Q: A tryptophan stands out in a loop at the chosen site on this target, a thioredoxin family protein from Paenibacillus. The binder is a nanobody.

Target: MSGPMTDVAEQELIRRRWSGEAPFAVYFYTPWCGTCRYGEKMLTVVRAMAPDAAMFKANVNFMPAVVQDWKIESVPCLAFVEEKRVTEKVYTMRSVEFLLERVRARLGM

Starting binder: QVQLVESGGGLVQAGGSLRLSCAASGFTGPIIEMAWYRQAPGKQRELVAAIRDPDYTMYADFVKGRFTISRGNAKNTVYLQMNSLSVEDTAVYYCATLGERPDGSFYIYWGQGTQVTVSS

How do they meet?

A: Structures and outcomes here all come from computation, with nothing measured in an assay. Numbered sequentially along each chain, target Trp32 touches binder Glu33 in CDR1 and Ala50, Arg52, Tyr56 and Met58 in CDR2. The framework meets target Asn61, Phe62 and Pro64, while CDR3 pairs with the target backbone at Glu73 and Val75.

Q: What about glutamate in place of binder Leu98, with isoleucine in place of Phe106?

A: In CDR3, Leu98 rests against target Thr30 and Val75; Phe106 touches target Cys33 and forms the backbone hydrogen bond with Val75. The pair scores below the parent, meaning the best design so far. No reliable pose emerges, though burying a charge may be costly.

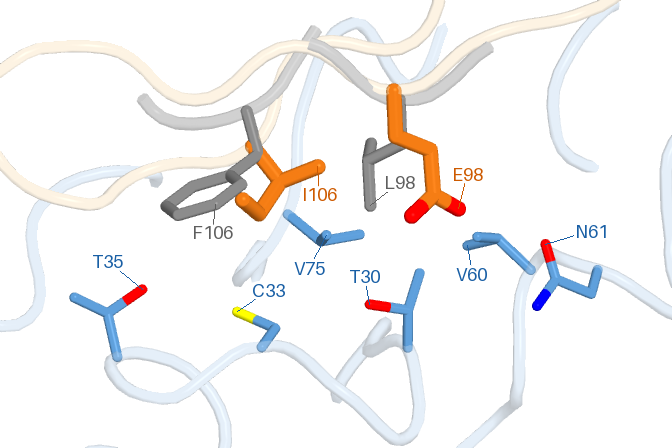
Binder Glu98 and Ile106 near target Thr30, Cys33 and Val75, with old side chains gray, new ones orange and target residues blue. Throughout, dashed lines are the polar contacts of just the one model drawn; the text counts only contacts that most of the models share.

Q: Glycine in place of Glu33, with leucine in place of Ile108?

A: Glu33 hydrogen-bonds to target Thr30 and Asn61, and Ile108 in CDR3 pairs backbones with target Glu73. Predicted binding is weaker. The new contacts are uncertain, but glycine has no side chain to supply Glu33's bonds.

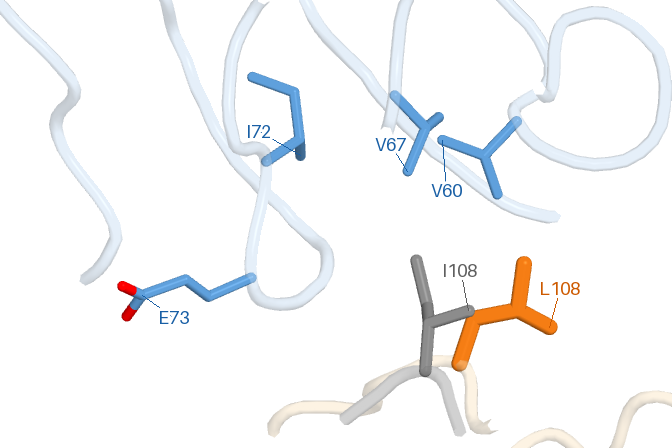
Leucine in place of binder Ile108, near target Ile72 and Glu73.

Q: Lysine in place of Glu33, with valine in place of Leu98?

A: Both original residues contact target Thr30. The predicted effect is negative, with no dependable pose. Reversing one side chain's charge or shortening the other could be responsible.

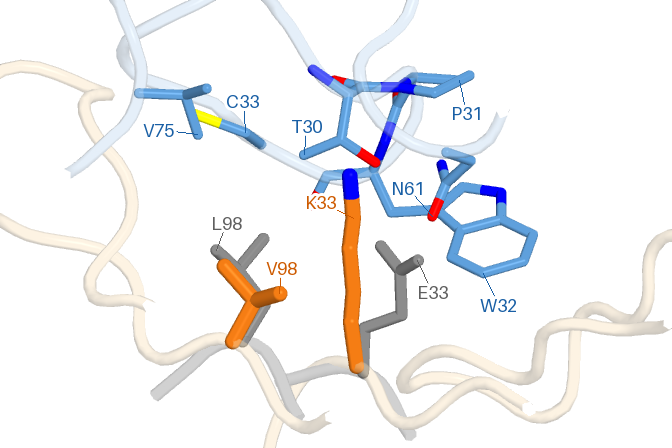
Binder Lys33 and Val98, overlaid on the parent's pose near target Thr30 and Trp32.

Q: Leucine in place of Ile51?

A: This CDR2 residue only grazes target Trp32. The swap is predicted to be harmful. The binder's placement becomes uncertain, and so marginal a contact does not explain why.

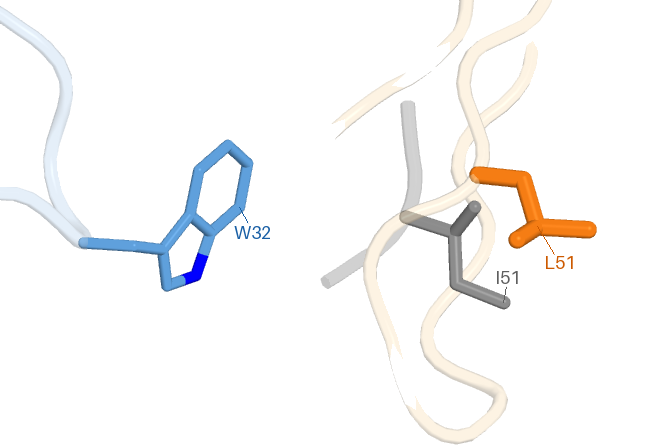
Leucine in place of binder Ile51, near target Trp32.

Q: Glutamine in place of Met58, with leucine in place of Ile108?

A: Met58 lies against target Trp32, Asn61 and Phe62, while Ile108 bonds to target Glu73. This step is predicted to destabilize the complex. Its geometry is unresolved, but polar glutamine may suit the aromatic rings less than methionine does.

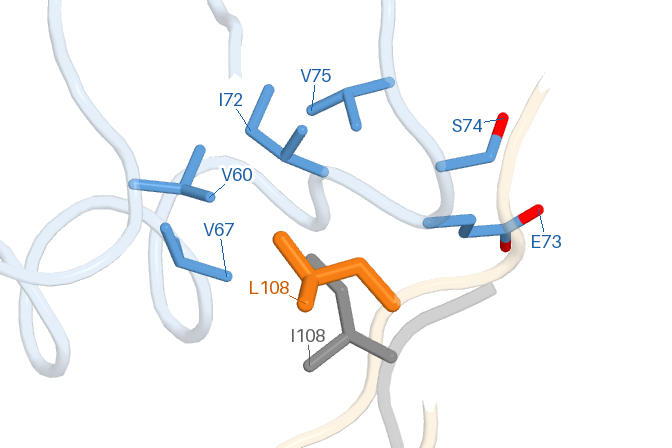
Leucine in place of binder Ile108, near target Val60, Ile72 and Glu73.

Q: Asparagine in place of Arg52, with glutamine in place of Leu98?

A: Arg52 leans on target Trp32, and Leu98 on target Thr30 and Val75. The variant scores below the parent and lacks a trustworthy pose. Either amide might sacrifice nonpolar contact.

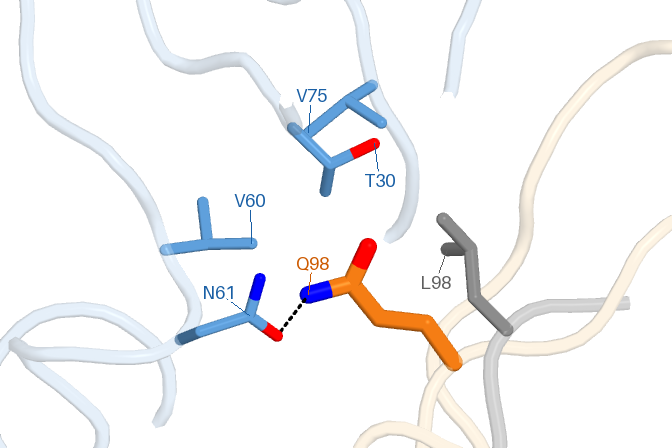
Glutamine in place of binder Leu98, near target Thr30 and Val75.

Q: Phenylalanine in place of Glu33, with tyrosine in place of Ile108?

A: Glu33 bonds to target Thr30 and Asn61, and Ile108 to target Glu73. Predicted binding weakens. No clear arrangement emerges; lost hydrogen bonds or crowding by the rings are plausible causes.

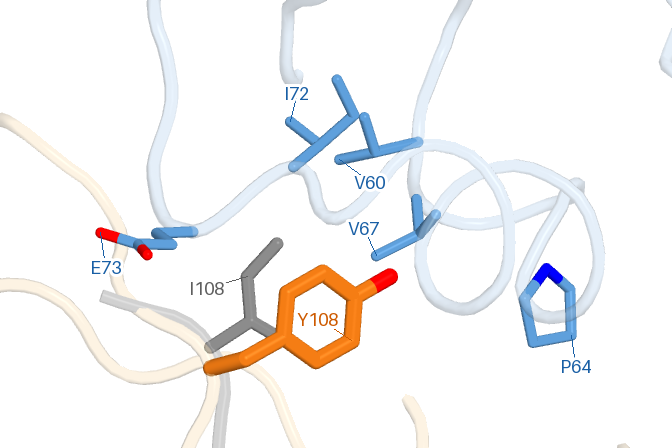
Tyrosine in place of binder Ile108, near target Val67, Ile72 and Glu73.

Q: Histidine alone in place of Ile108?

A: Isoleucine holds target Glu73 through its backbone. The predicted effect is negative, and the pose is doubtful. Since histidine offers the same backbone, side-chain shape or hydrophobicity probably matters too.

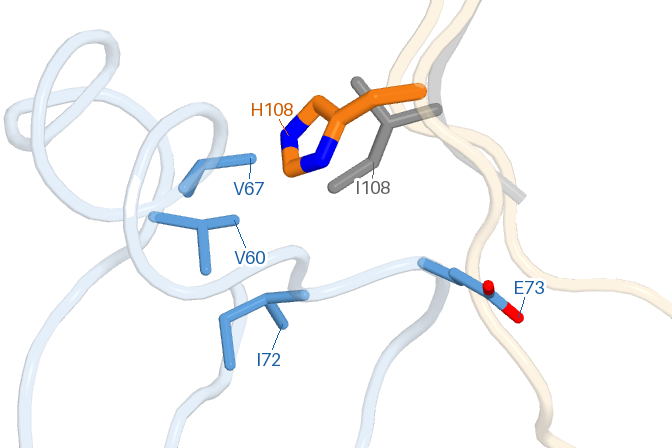
Binder His108, overlaid on the parent's pose near target Ile72 and Glu73.

Q: Aspartate in place of Met58?

A: Methionine spans target Trp32, Asn61 and Phe62. Replacing it is predicted to be harmful. New contacts cannot be assigned, but a short, charged side chain likely fits this aromatic patch poorly.

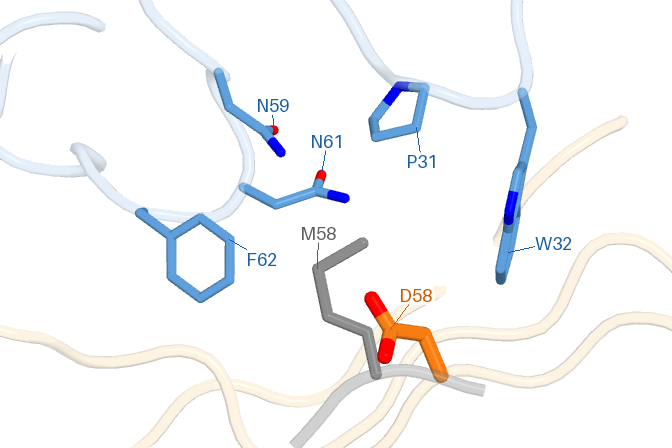
Aspartate in place of binder Met58, near target Trp32, Asn61 and Phe62.

Q: Tryptophan in place of Tyr56, with phenylalanine in place of Leu98?

A: Tyr56 touches target Trp32; Leu98 touches target Thr30 and Val75. The pair is predicted to be harmless, scoring about level, and the parent stays. Trp56 keeps the tryptophan contact and Phe98 shifts to target Val60, while binder Glu33 loses its bond to target Thr30. Retaining hydrophobic character may offset that loss.

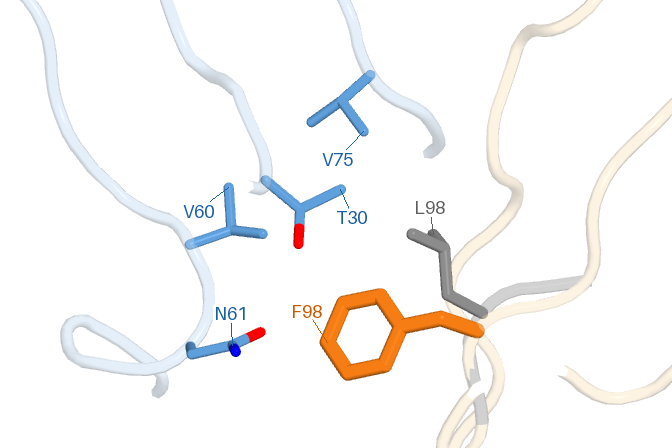
Phenylalanine in place of binder Leu98, near target Thr30, Val60 and Val75.

Q: Leucine in place of both Glu33 and Phe106?

A: Glu33 bonds to target Thr30 and Asn61; Phe106 meets target Cys33 and Val75. This scores below the parent, without a settled pose. Leucine's inability to replace glutamate's hydrogen bonds is a likely factor.

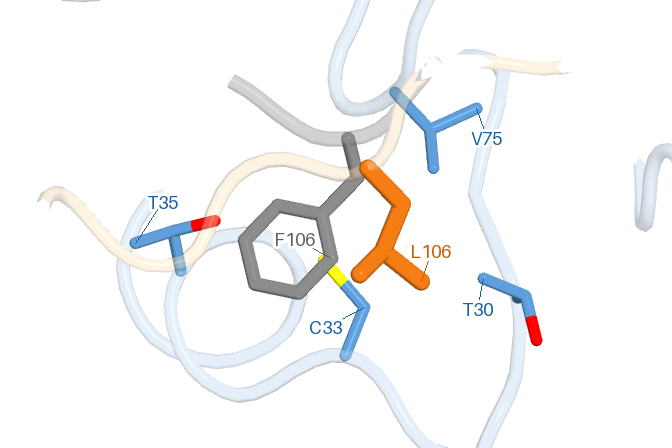
Leucine in place of binder Phe106, near target Cys33 and Val75.

Q: Leucine in place of Gly29, with lysine in place of Arg52?

A: Gly29 in CDR1 has no lasting target contact, and Arg52 lies against target Trp32. Predicted binding is stronger, so both swaps enter the parent. Lys52 still meets that ring, and Leu29 finds no steady partner. These contacts do not reveal which swap helps.

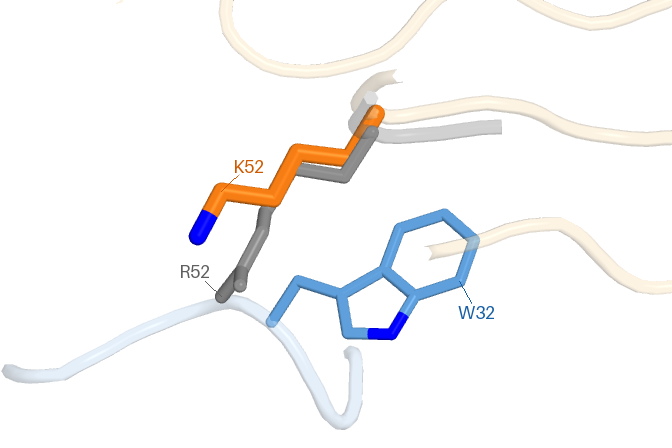
Lysine in place of binder Arg52, beside target Trp32.

Q: Lysine in place of Tyr107?

A: This CDR3 tyrosine rests on target Glu73 and Ser74. The swap is predicted to stabilize the complex greatly and is kept. Lysine only brushes those residues, so added packing is an unlikely explanation; attraction to the glutamate may contribute.

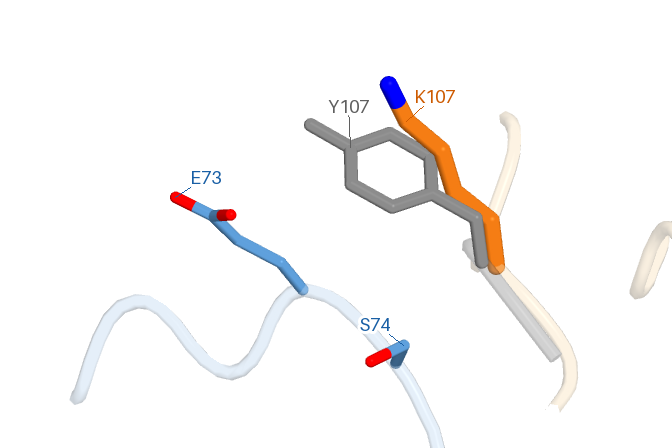
Lysine in place of binder Tyr107, beside target Glu73 and Ser74.

Q: Tyrosine in place of Ser105?

A: Ser105 in CDR3 skims target Thr35, Val75 and Pro76. The variant scores far below the parent. Tyrosine reaches target Tyr91, while target Trp32 loses binder Ile32, Leu98 and Phe106 and gains Met58. The bulky ring may shift how the binder sits.

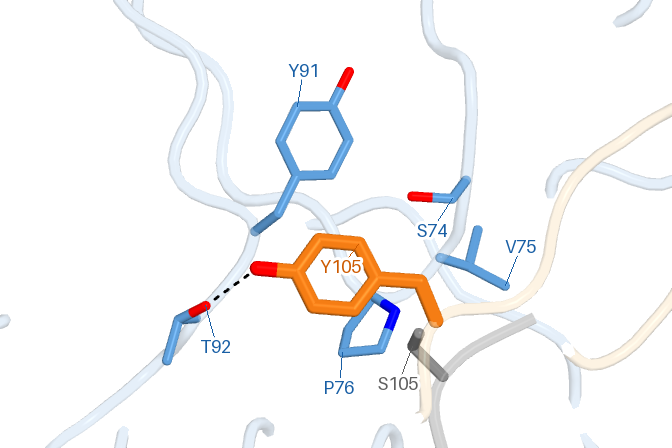
Tyrosine in place of binder Ser105, near target Pro76 and Tyr91.

Q: Histidine in place of Asp103, with isoleucine in place of Phe106?

A: Asp103 in CDR3 grazes target Thr35; Phe106 now touches target Trp32 and Cys33. Predicted binding is much weaker. His103 has no steady contact, while Ile106 keeps the backbone bond and meets target Cys33 and Val75, leaving Trp32. Losing the acid or branching near the backbone could be to blame.

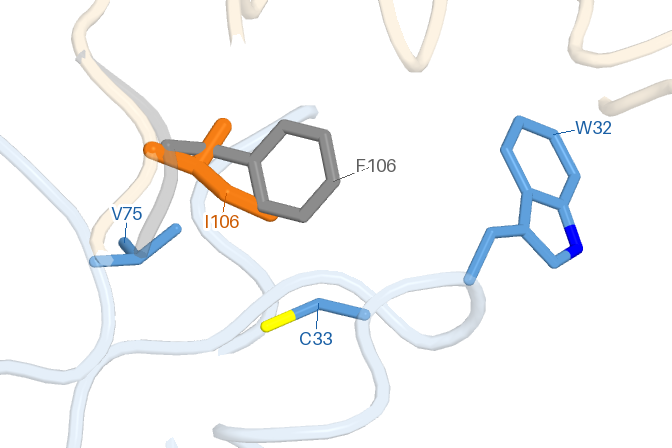
Isoleucine in place of binder Phe106, near target Trp32, Cys33 and Val75.

Q: Glutamine in place of Arg101, with leucine in place of Phe106?

A: Arg101 in CDR3 brushes target Ser74, and Phe106 lies against target Trp32 and Cys33. The pair is predicted to be helpful and carries forward. Gln101 makes no lasting contact. Leu106 keeps the backbone bond and nestles against target Cys33 and Val75, and binder Glu33 regains its bond to target Thr30. Leucine may fit well, but isoleucine makes the same contacts, and neither swap is isolated.

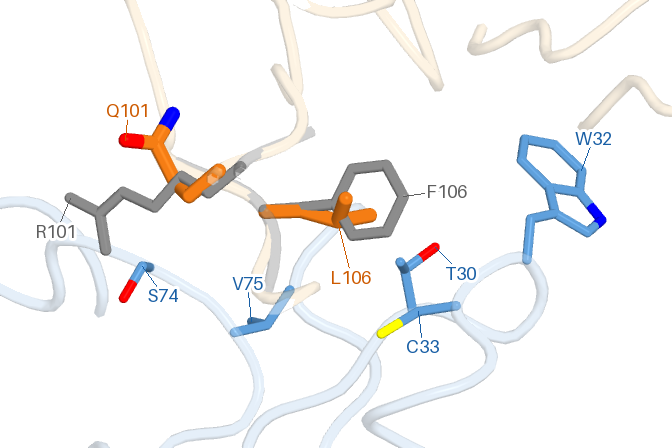
Binder Gln101 and Leu106, near target Cys33, Ser74 and Val75.

Q: Isoleucine in place of Leu106, with arginine in place of Lys107?

A: Leu106 sits on target Cys33 and Val75; Lys107 skims target Glu73 and Ser74. The predicted effect is strongly negative. The contacts are unchanged and offer no explanation. Arginine preserves the charge, so shape at either position may matter.

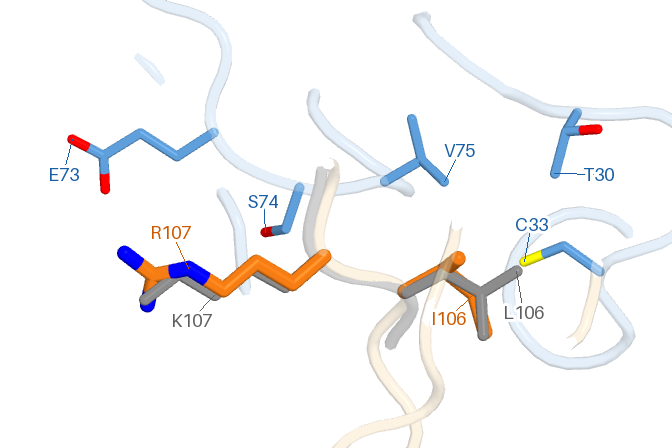
Binder Ile106 and Arg107, near target Cys33, Glu73 and Val75.

Q: Threonine in place of Leu98, with arginine in place of Leu106?

A: Leu98 touches target Thr30, and Leu106 target Cys33 and Val75. This step is predicted to be very harmful. Thr98 hardly reaches its partner, Arg106 keeps the backbone bond but loses packing against target Val75, and binder Glu33 loses its hydrogen bonds. Polar replacements probably disturb this largely nonpolar patch.

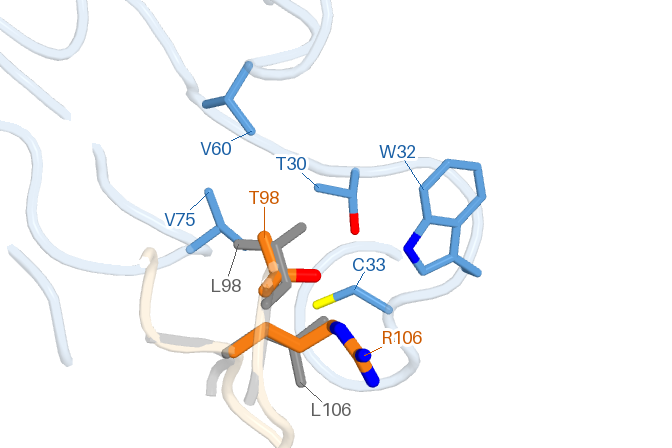
Binder Thr98 and Arg106, near target Thr30, Cys33 and Val75.

Q: Isoleucine in place of Leu106, with serine in place of Lys107?

A: Leu106 contacts target Cys33 and Val75, with Lys107 lightly touching target Glu73 and Ser74. The result scores far below the parent, though those contacts persist. Lost charge may matter, and isoleucine at 106 is suspect: every variant carrying it fares worse, albeit always with another swap.

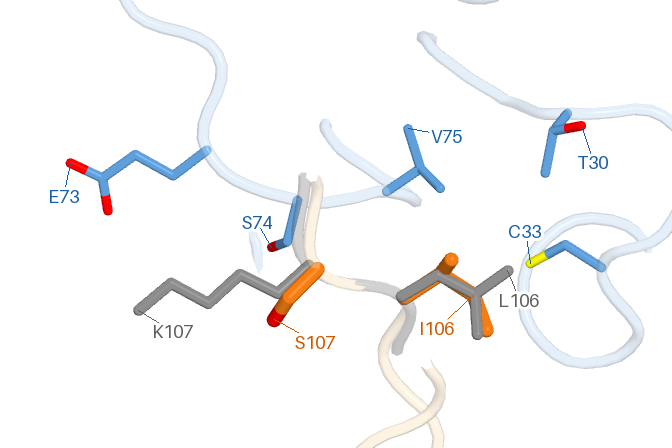
Binder Ile106 and Ser107, near target Cys33, Glu73 and Val75.

Q: Which design comes out best?

A: The one carrying Leu29, Lys52, Gln101, Leu106 and Lys107. Its predicted binding is far stronger than the starting design's, with a confidently modelled interface.

Final binder: QVQLVESGGGLVQAGGSLRLSCAASGFTLPIIEMAWYRQAPGKQRELVAAIKDPDYTMYADFVKGRFTISRGNAKNTVYLQMNSLSVEDTAVYYCATLGEQPDGSLKIYWGQGTQVTVSS

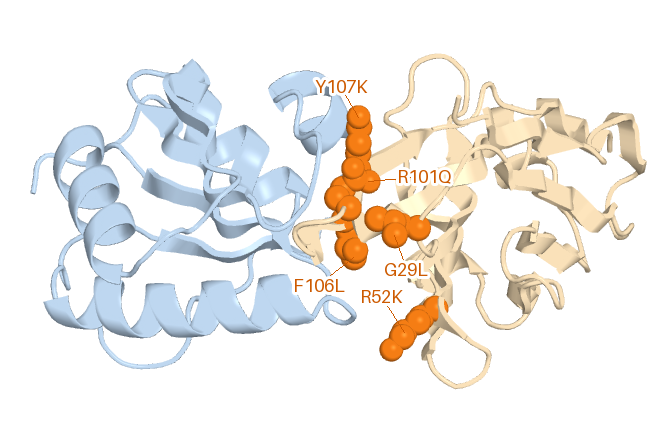
The whole complex, with the target pale blue, the binder pale orange and changed side chains as orange spheres.

Q: What does this target want from a binder?

A: The predictions favor keeping binder Glu33 to hydrogen-bond with target Thr30 and Asn61, and surrounding target Trp32 with the nonpolar surfaces of binder Ala50, Lys52, Tyr56 and Met58. Framework Tyr37, Leu47 and Trp110 cover the patch around target Asn61, Phe62 and Pro64.

In CDR3, they favor a hydrophobic residue at 98, with Leu106 and Ile108 pairing backbones with target Val75 and Glu73. Lysine at 107 gives the clearest predicted gain from a single swap. They argue against aspartate at 58, tyrosine at 105 and replacing Ile51 or Ile108, and, less certainly because the swaps come paired, against replacing Glu33, polar residues at 98, and isoleucine or arginine at 106.